# Designing a minibinder for ribosomal protein uL13

The target is large ribosomal subunit protein uL13 from Francisella tularensis subsp. holarctica.

Target sequence: MKTFTAKPSNIKREWLLIDATDKTLGRLATEVAMILRGKNKPEYTPHMDTGDYVVIVNAEKVAVTGNKRKAKTYYHHTGYIGGIKSVSFEKLIATHPERAIEKAVRGMLPRTPLGRTMFKKLKVYAGEAHPHTAQQPKAHNI

Starting binder sequence: GEPYELNYNIIFYPVGGTLRVIITNEKNLRMLEILLEALRESKRKYDAELIDGKVYVYGVKNEDEFIKDLFDAADKTEDIMEEEAEQ

Co-folded model of the target and the binder:
Amino acid sequence: MKTFTAKPSNIKREWLLIDATDKTLGRLATEVAMILRGKNKPEYTPHMDTGDYVVIVNAEKVAVTGNKRKAKTYYHHTGYIGGIKSVSFEKLIATHPERAIEKAVRGMLPRTPLGRTMFKKLKVYAGEAHPHTAQQPKAHNI
Amino acid sequence: GEPYELNYNIIFYPVGGTLRVIITNEKNLRMLEILLEALRESKRKYDAELIDGKVYVYGVKNEDEFIKDLFDAADKTEDIMEEEAEQ
Repeated sequence: MKTFTAKPSNIKREWLLIDATDKTLGRLATEVAMILRGKNKPEYTPHMDTGDYVVIVNAEKVAVTGNKRKAKTYYHHTGYIGGIKSVSFEKLIATHPERAIEKAVRGMLPRTPLGRTMFKKLKVYAGEAHPHTAQQPKAHNI
Repeated sequence: GEPYELNYNIIFYPVGGTLRVIITNEKNLRMLEILLEALRESKRKYDAELIDGKVYVYGVKNEDEFIKDLFDAADKTEDIMEEEAEQ
């Protein structure tokens, strides 16, 4: 006997708080994408957005393997020729961890209107502060 | 997986106390056209034009503010590209 039928009007969404400190980008993005899709919930269905909201804090403290050291060592030799600064968009994203996390998560969601709806439930912040206190997001350890 | 090929190169050129910004993308002119309109329609309504396959943005007063607006404009560009691909 089935005990639950998912419908738009009866989907309960939680707000989850994830601390990005010392998490690798790939592991963080994988877990967050699963939550946004609702795959961790018993009412999951592939054609409906049953996922929760995710607030990520301390994005600036995310663990960045290898490239972080190279970027710091290499940085002062690029970007300037006679007062002109040049940078690739990918490097610009790499130096903005909120954007790096967002792009990693987006790449793991469906490329459909449903996937864009799932992505809108992700909120990423560089430091500890966030504006979602009223939603009382629940700490989620990964 | 990489979801898209945002291969922009961004050049910041000082001009009289402001910056002129030049954005190129060798692979996709349509993407640059959409990015141009997104920058023009942003909160700061940048003075921009597309010349010879490059987006020129004039009179940029603050690099950090521009970078944030560029991220927003790039997000809009990706959304529009995805919508166009669905047609």

All structures and effects on binding described here come from computation, and none has been measured.

## The binder's N-terminal loop and second helix

What does P3→W do in the binder's N-terminal loop?

Result: The mutation is predicted to be severely damaging, so the starting design remains the current lead. Binder P3 only grazes target R111, yet with tryptophan there the complex cannot be modelled reliably. Proline's rigidity or small size may matter, but so faint a contact does not explain the loss.

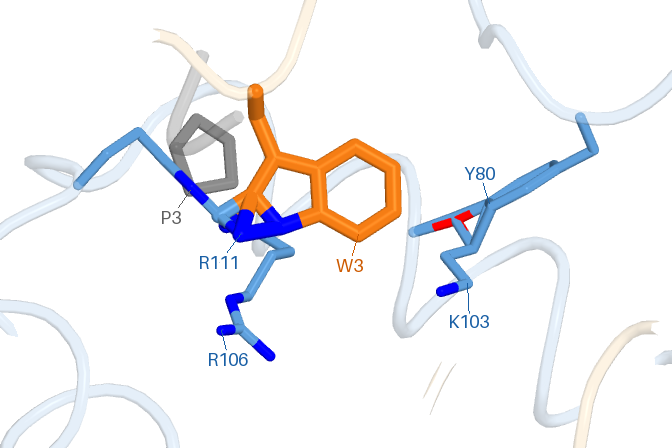
P3→W near target Y80, K103, R106 and R111, with the old binder laid onto the new pose, the old side chain gray, the new one orange and target residues blue. Throughout, dashed lines are the polar contacts of just the one model drawn; the text follows the consensus of the predictions, so the two can differ.

How does L6→P, further along the loop, compare?

Result: It is predicted to be tolerated, with essentially no change, and is not carried forward. Proline rests against target F89 as leucine does, preserving a nonpolar contact. Shifts elsewhere may cancel: binder E63 gains a hydrogen bond to target Y75, for example, while binder E78, E82 and E86 lose salt bridges to target arginines.

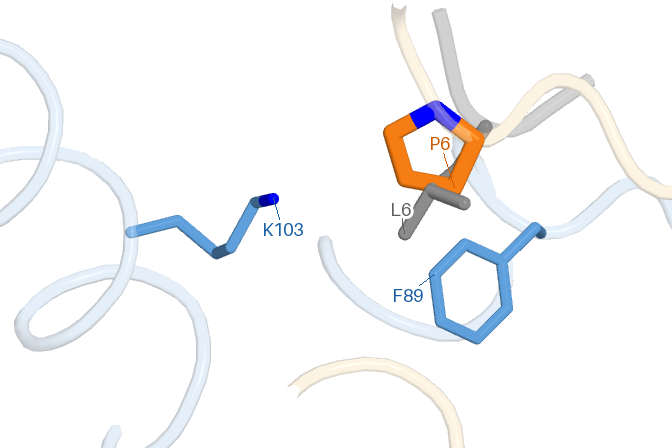
L6→P beside target F89 and K103.

What follows from pairing E2→S in the loop with D64→E in the second helix?

Result: The pair is predicted to be slightly advantageous and becomes the current lead. Neither original residue has a lasting target contact. Now binder S2 brushes target R111, and binder E64 hydrogen-bonds to target H96. Glutamate's longer reach could explain that bond, but neither mutation is tested alone, so neither can take the credit.

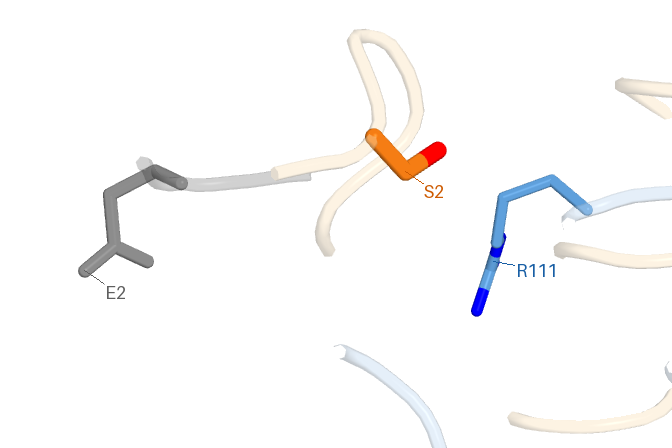
E2→S near target R111, with the old binder superimposed on the new pose.

## The paired strands

What happens with F12→W in the binder's first strand?

Result: This variant is predicted to be damaging and is set aside. Binder F12 lies against target K85, and their backbones share a hydrogen bond. Tryptophan keeps these interactions and also reaches target Y80, V87 and L92. However, binder L6 loses target F89, binder P14 loses target G83, and binder E82 loses its salt bridge to target R111. The larger ring may gain local contacts by disturbing the wider fit.

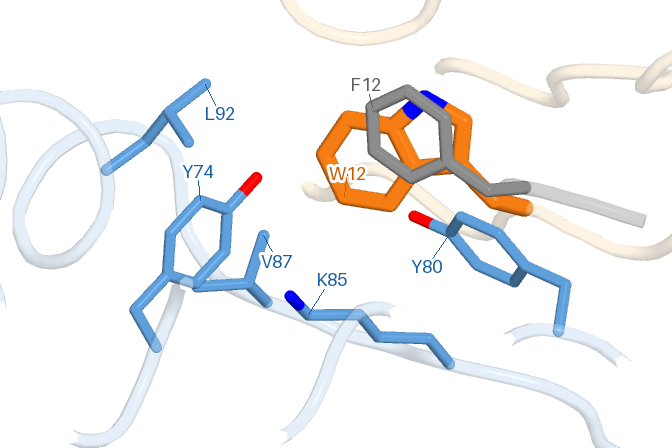
F12→W among target Y74, Y80, K85, V87 and L92.

## The second helix and the target's arginines

How does the second helix respond to D79→Q?

Result: The change is predicted to be strongly damaging, and the current lead stands. Binder D79 forms salt bridges with target R106 and R116 and sits against the latter. With glutamine, no dependable binding arrangement emerges. The neutral amide cannot form salt bridges, which suggests that negative charge matters here, although the extra length could also contribute.

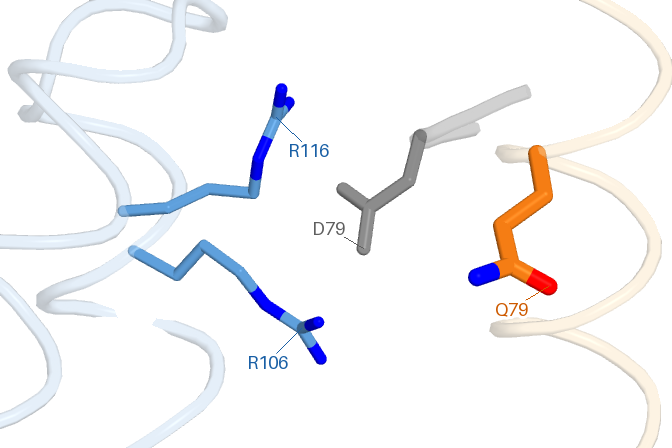
D79→Q beside target R106 and R116.

What is the effect of K68→N, earlier in the same helix?

Result: Predicted to be advantageous, this mutation joins the current lead. Binder K68 has no stable partner on the target, whereas N68 makes a backbone-mediated hydrogen bond with target R99. Binder E86 also settles against target P113. The gain may reflect these contacts, the removal of a positive charge near an arginine, or both.

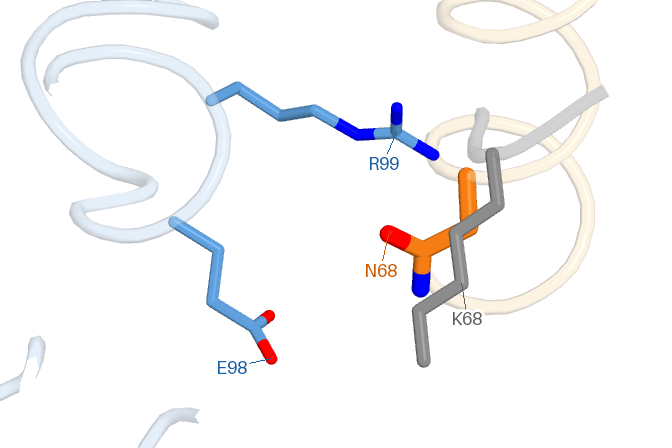
K68→N near target E98 and R99.

Does E83→D, near the end of this helix, make a difference?

Result: The shorter acid is predicted to be tolerated, leaving the design about level, and is not kept. Binder E83 only skims target R116, while D83 forms a salt bridge with it. Meanwhile, binder E78 loses its packing against target R106 and its salt bridge to target R111. The helix appears to trade one interaction for another.

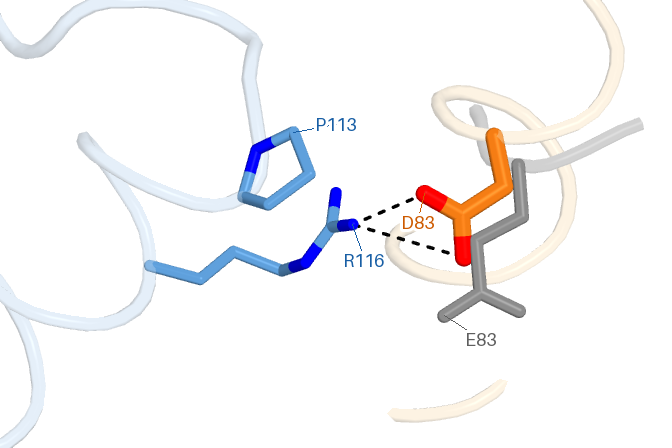
E83→D beside target P113 and R116.

## The strands and their surroundings

What do P14→D in the binder's first strand and L19→Q in its second do together?

Result: The combination is predicted to be tolerated, with no clear change, so the current lead stays. Binder P14 rests on target G83 and I84. Aspartate instead hydrogen-bonds to target Y80 and pairs its backbone with that of target G83. Binder Q19 lightly touches target H76, where leucine has no steady contact. The polar interactions may roughly compensate for the lost packing.

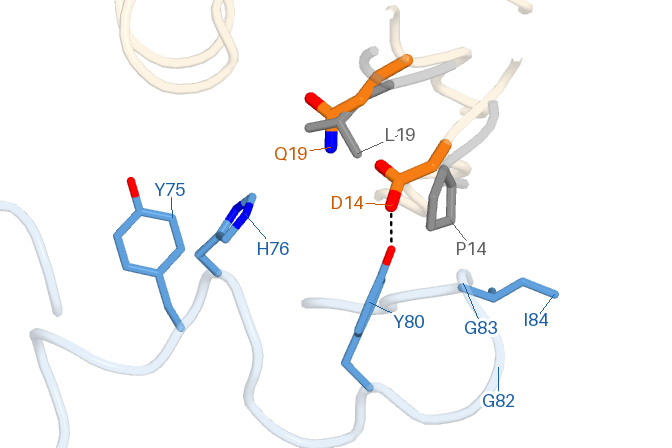
P14→D and L19→Q with target Y75, H76, Y80, G83 and I84.

How does Y8→R, just before the first strand, fare?

Result: Arginine here is predicted to be highly damaging and is not retained. Binder Y8 holds target F89 through both packing and a backbone hydrogen bond, while the R8 variant cannot be placed on the target with confidence. A flexible, charged side chain is probably a poor substitute for an aromatic ring beside this phenylalanine.

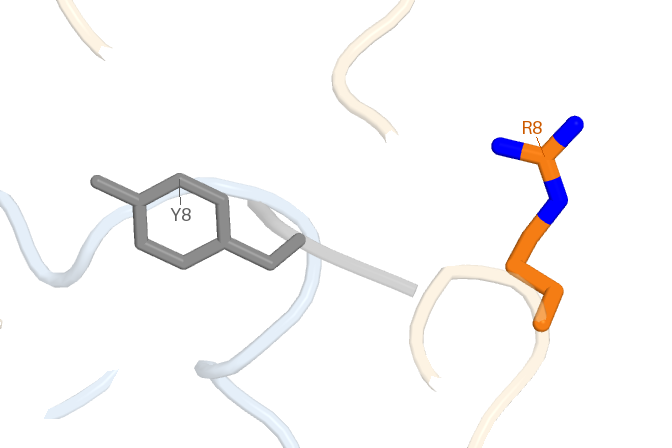
Y8→R, with the old binder laid onto the new pose and no target residue close enough to draw.

What comes of combining P14→Y in the first strand with E63→I in the second helix?

Result: Together they are predicted to be damaging, and both are dropped. Binder position 14 exchanges its packing against target G83 and I84 for contact with target I81 and a backbone hydrogen bond to target G82. Binder position 63 gives up its salt bridge with target K85 and leans on target Y75. Binder F12 also stops packing against that lysine. A looser hold on target K85 is a plausible cause, but the mutations' effects cannot be separated.

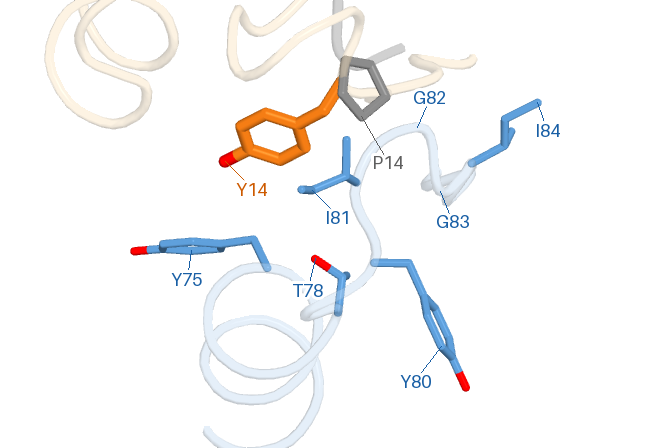
P14→Y near target Y80, I81, G82, G83 and I84.

## The ends of the second helix

What if E63→N and E86→A neutralize acids at opposite ends of the helix?

Result: The variant is predicted to be damaging, leaving the current lead in place. Binder E63's salt bridge to target K85 gives way to a glancing contact between N63 and target Y80. Binder E86 packs against target P113 and pairs with target R116, and alanine does neither. Lost charge pairing at either end could be responsible. As in the previous variant, binder F12 also loses its packing against target K85.

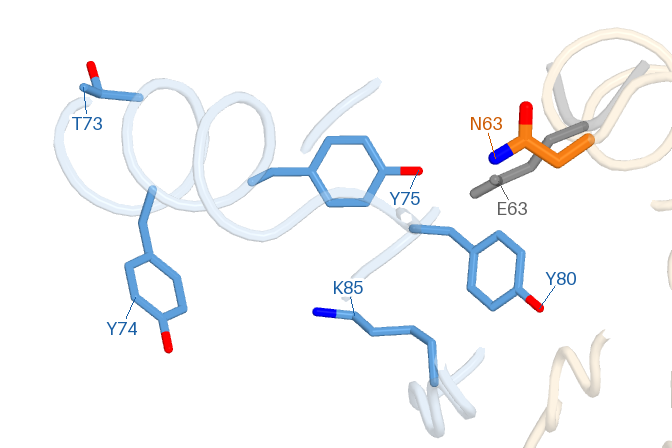
E63→N with target Y74, Y75, Y80 and K85.

## The patch around target F89

How do F71→L and M81→L, both in the second helix, affect the design?

Result: This pairing is predicted to be damaging and is not adopted. Binder F71 spans target F89, L92, I93, H96 and R99. Leucine no longer reaches target L92, and neighboring binder L70 loses target F89. Binder position 81 has no persistent contact with either side chain. The contacts point toward position 71, although this variant cannot establish that.

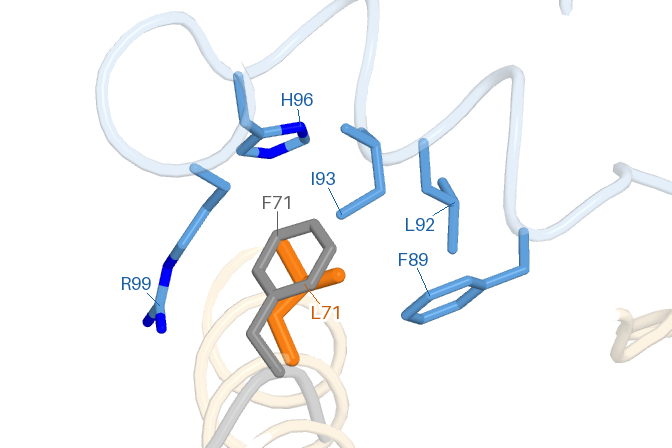
F71→L against target F89, L92, I93, H96 and R99.

What does the loop mutation L6→P do in a binder that now carries S2, E64 and N68?

Result: Here it is predicted to be slightly advantageous, and the variant becomes the current lead. Both leucine and proline lie against target F89, so the contacts do not explain the gain. Proline might steady the loop, but because the same mutation is neutral in the starting design, any benefit seems small and dependent on context.

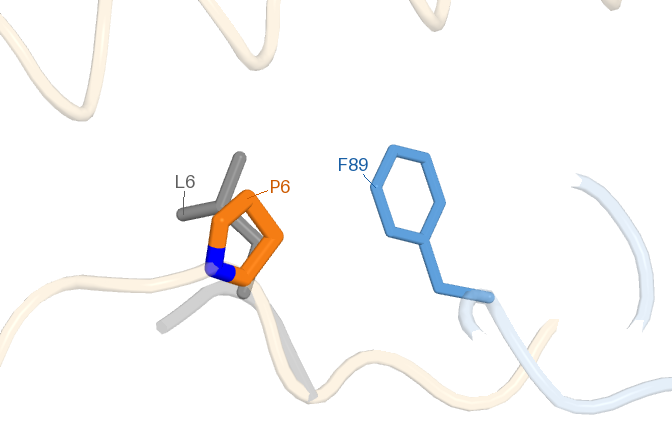
L6→P beside target F89.

What does F71→L do in the second helix when binder M81 is left unchanged?

Result: On its own, the mutation is predicted to be damaging, and phenylalanine stays. Again binder L71 misses target L92 while keeping the position's other partners, and binder L70 loses target F89. New hydrogen bonds, from binder S2 to target R111 and binder N9 to target S86, apparently do not compensate. The broad aromatic ring probably fills this patch better than leucine.

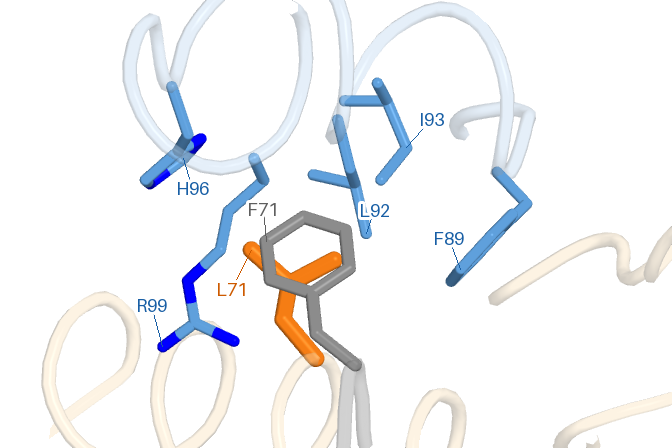
F71→L alone, with target F89, L92, I93, H96 and R99.

## The whole interface

The best design overall carries E2→S, L6→P, D64→E and K68→N. Together these are predicted to be strongly advantageous relative to the start, and the interface is modelled with moderate confidence.

Final binder sequence: GSPYEPNYNIIFYPVGGTLRVIITNEKNLRMLEILLEALRESKRKYDAELIDGKVYVYGVKNEEEFINDLFDAADKTEDIMEEEAEQ

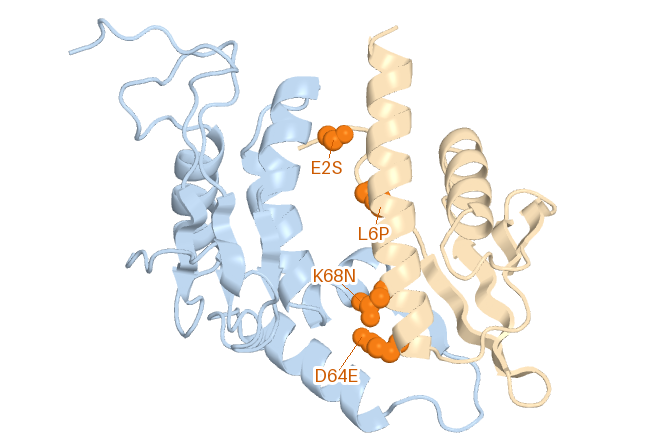
The final complex, with the target pale blue, the binder pale orange and side chains that differ from the start as orange spheres.

The predictions favor a binder that covers target F89 and its neighbors with nonpolar surface. Binder P6, Y8, I10, L70, F71 and A74 surround that ring, while binder I67 and F71 meet target L92. Aromatic side chains are preferred at binder positions 8 and 71 over the alternatives tried. Alongside, the backbones of binder Y8, I10 and F12 pair with target F89, V87 and K85, with phenylalanine favored over tryptophan at position 12.

They also favor an acidic second helix. Binder E63 pairs with target K85, and binder D72, D75, E78, D79, E82 and E86 engage the stretch formed by target R99, R106, R111 and R116. The evidence is clearest for binder D79. Neutral asparagine is preferred to lysine at binder position 68, and binder E64 supplies a hydrogen bond to target H96.

In the binder, the predictions argue against tryptophan at 3 or 12, arginine at 8, leucine at 71 and glutamine at 79. Removing the acids at 63 and 86 also looks unfavorable, though that evidence comes only from paired mutations.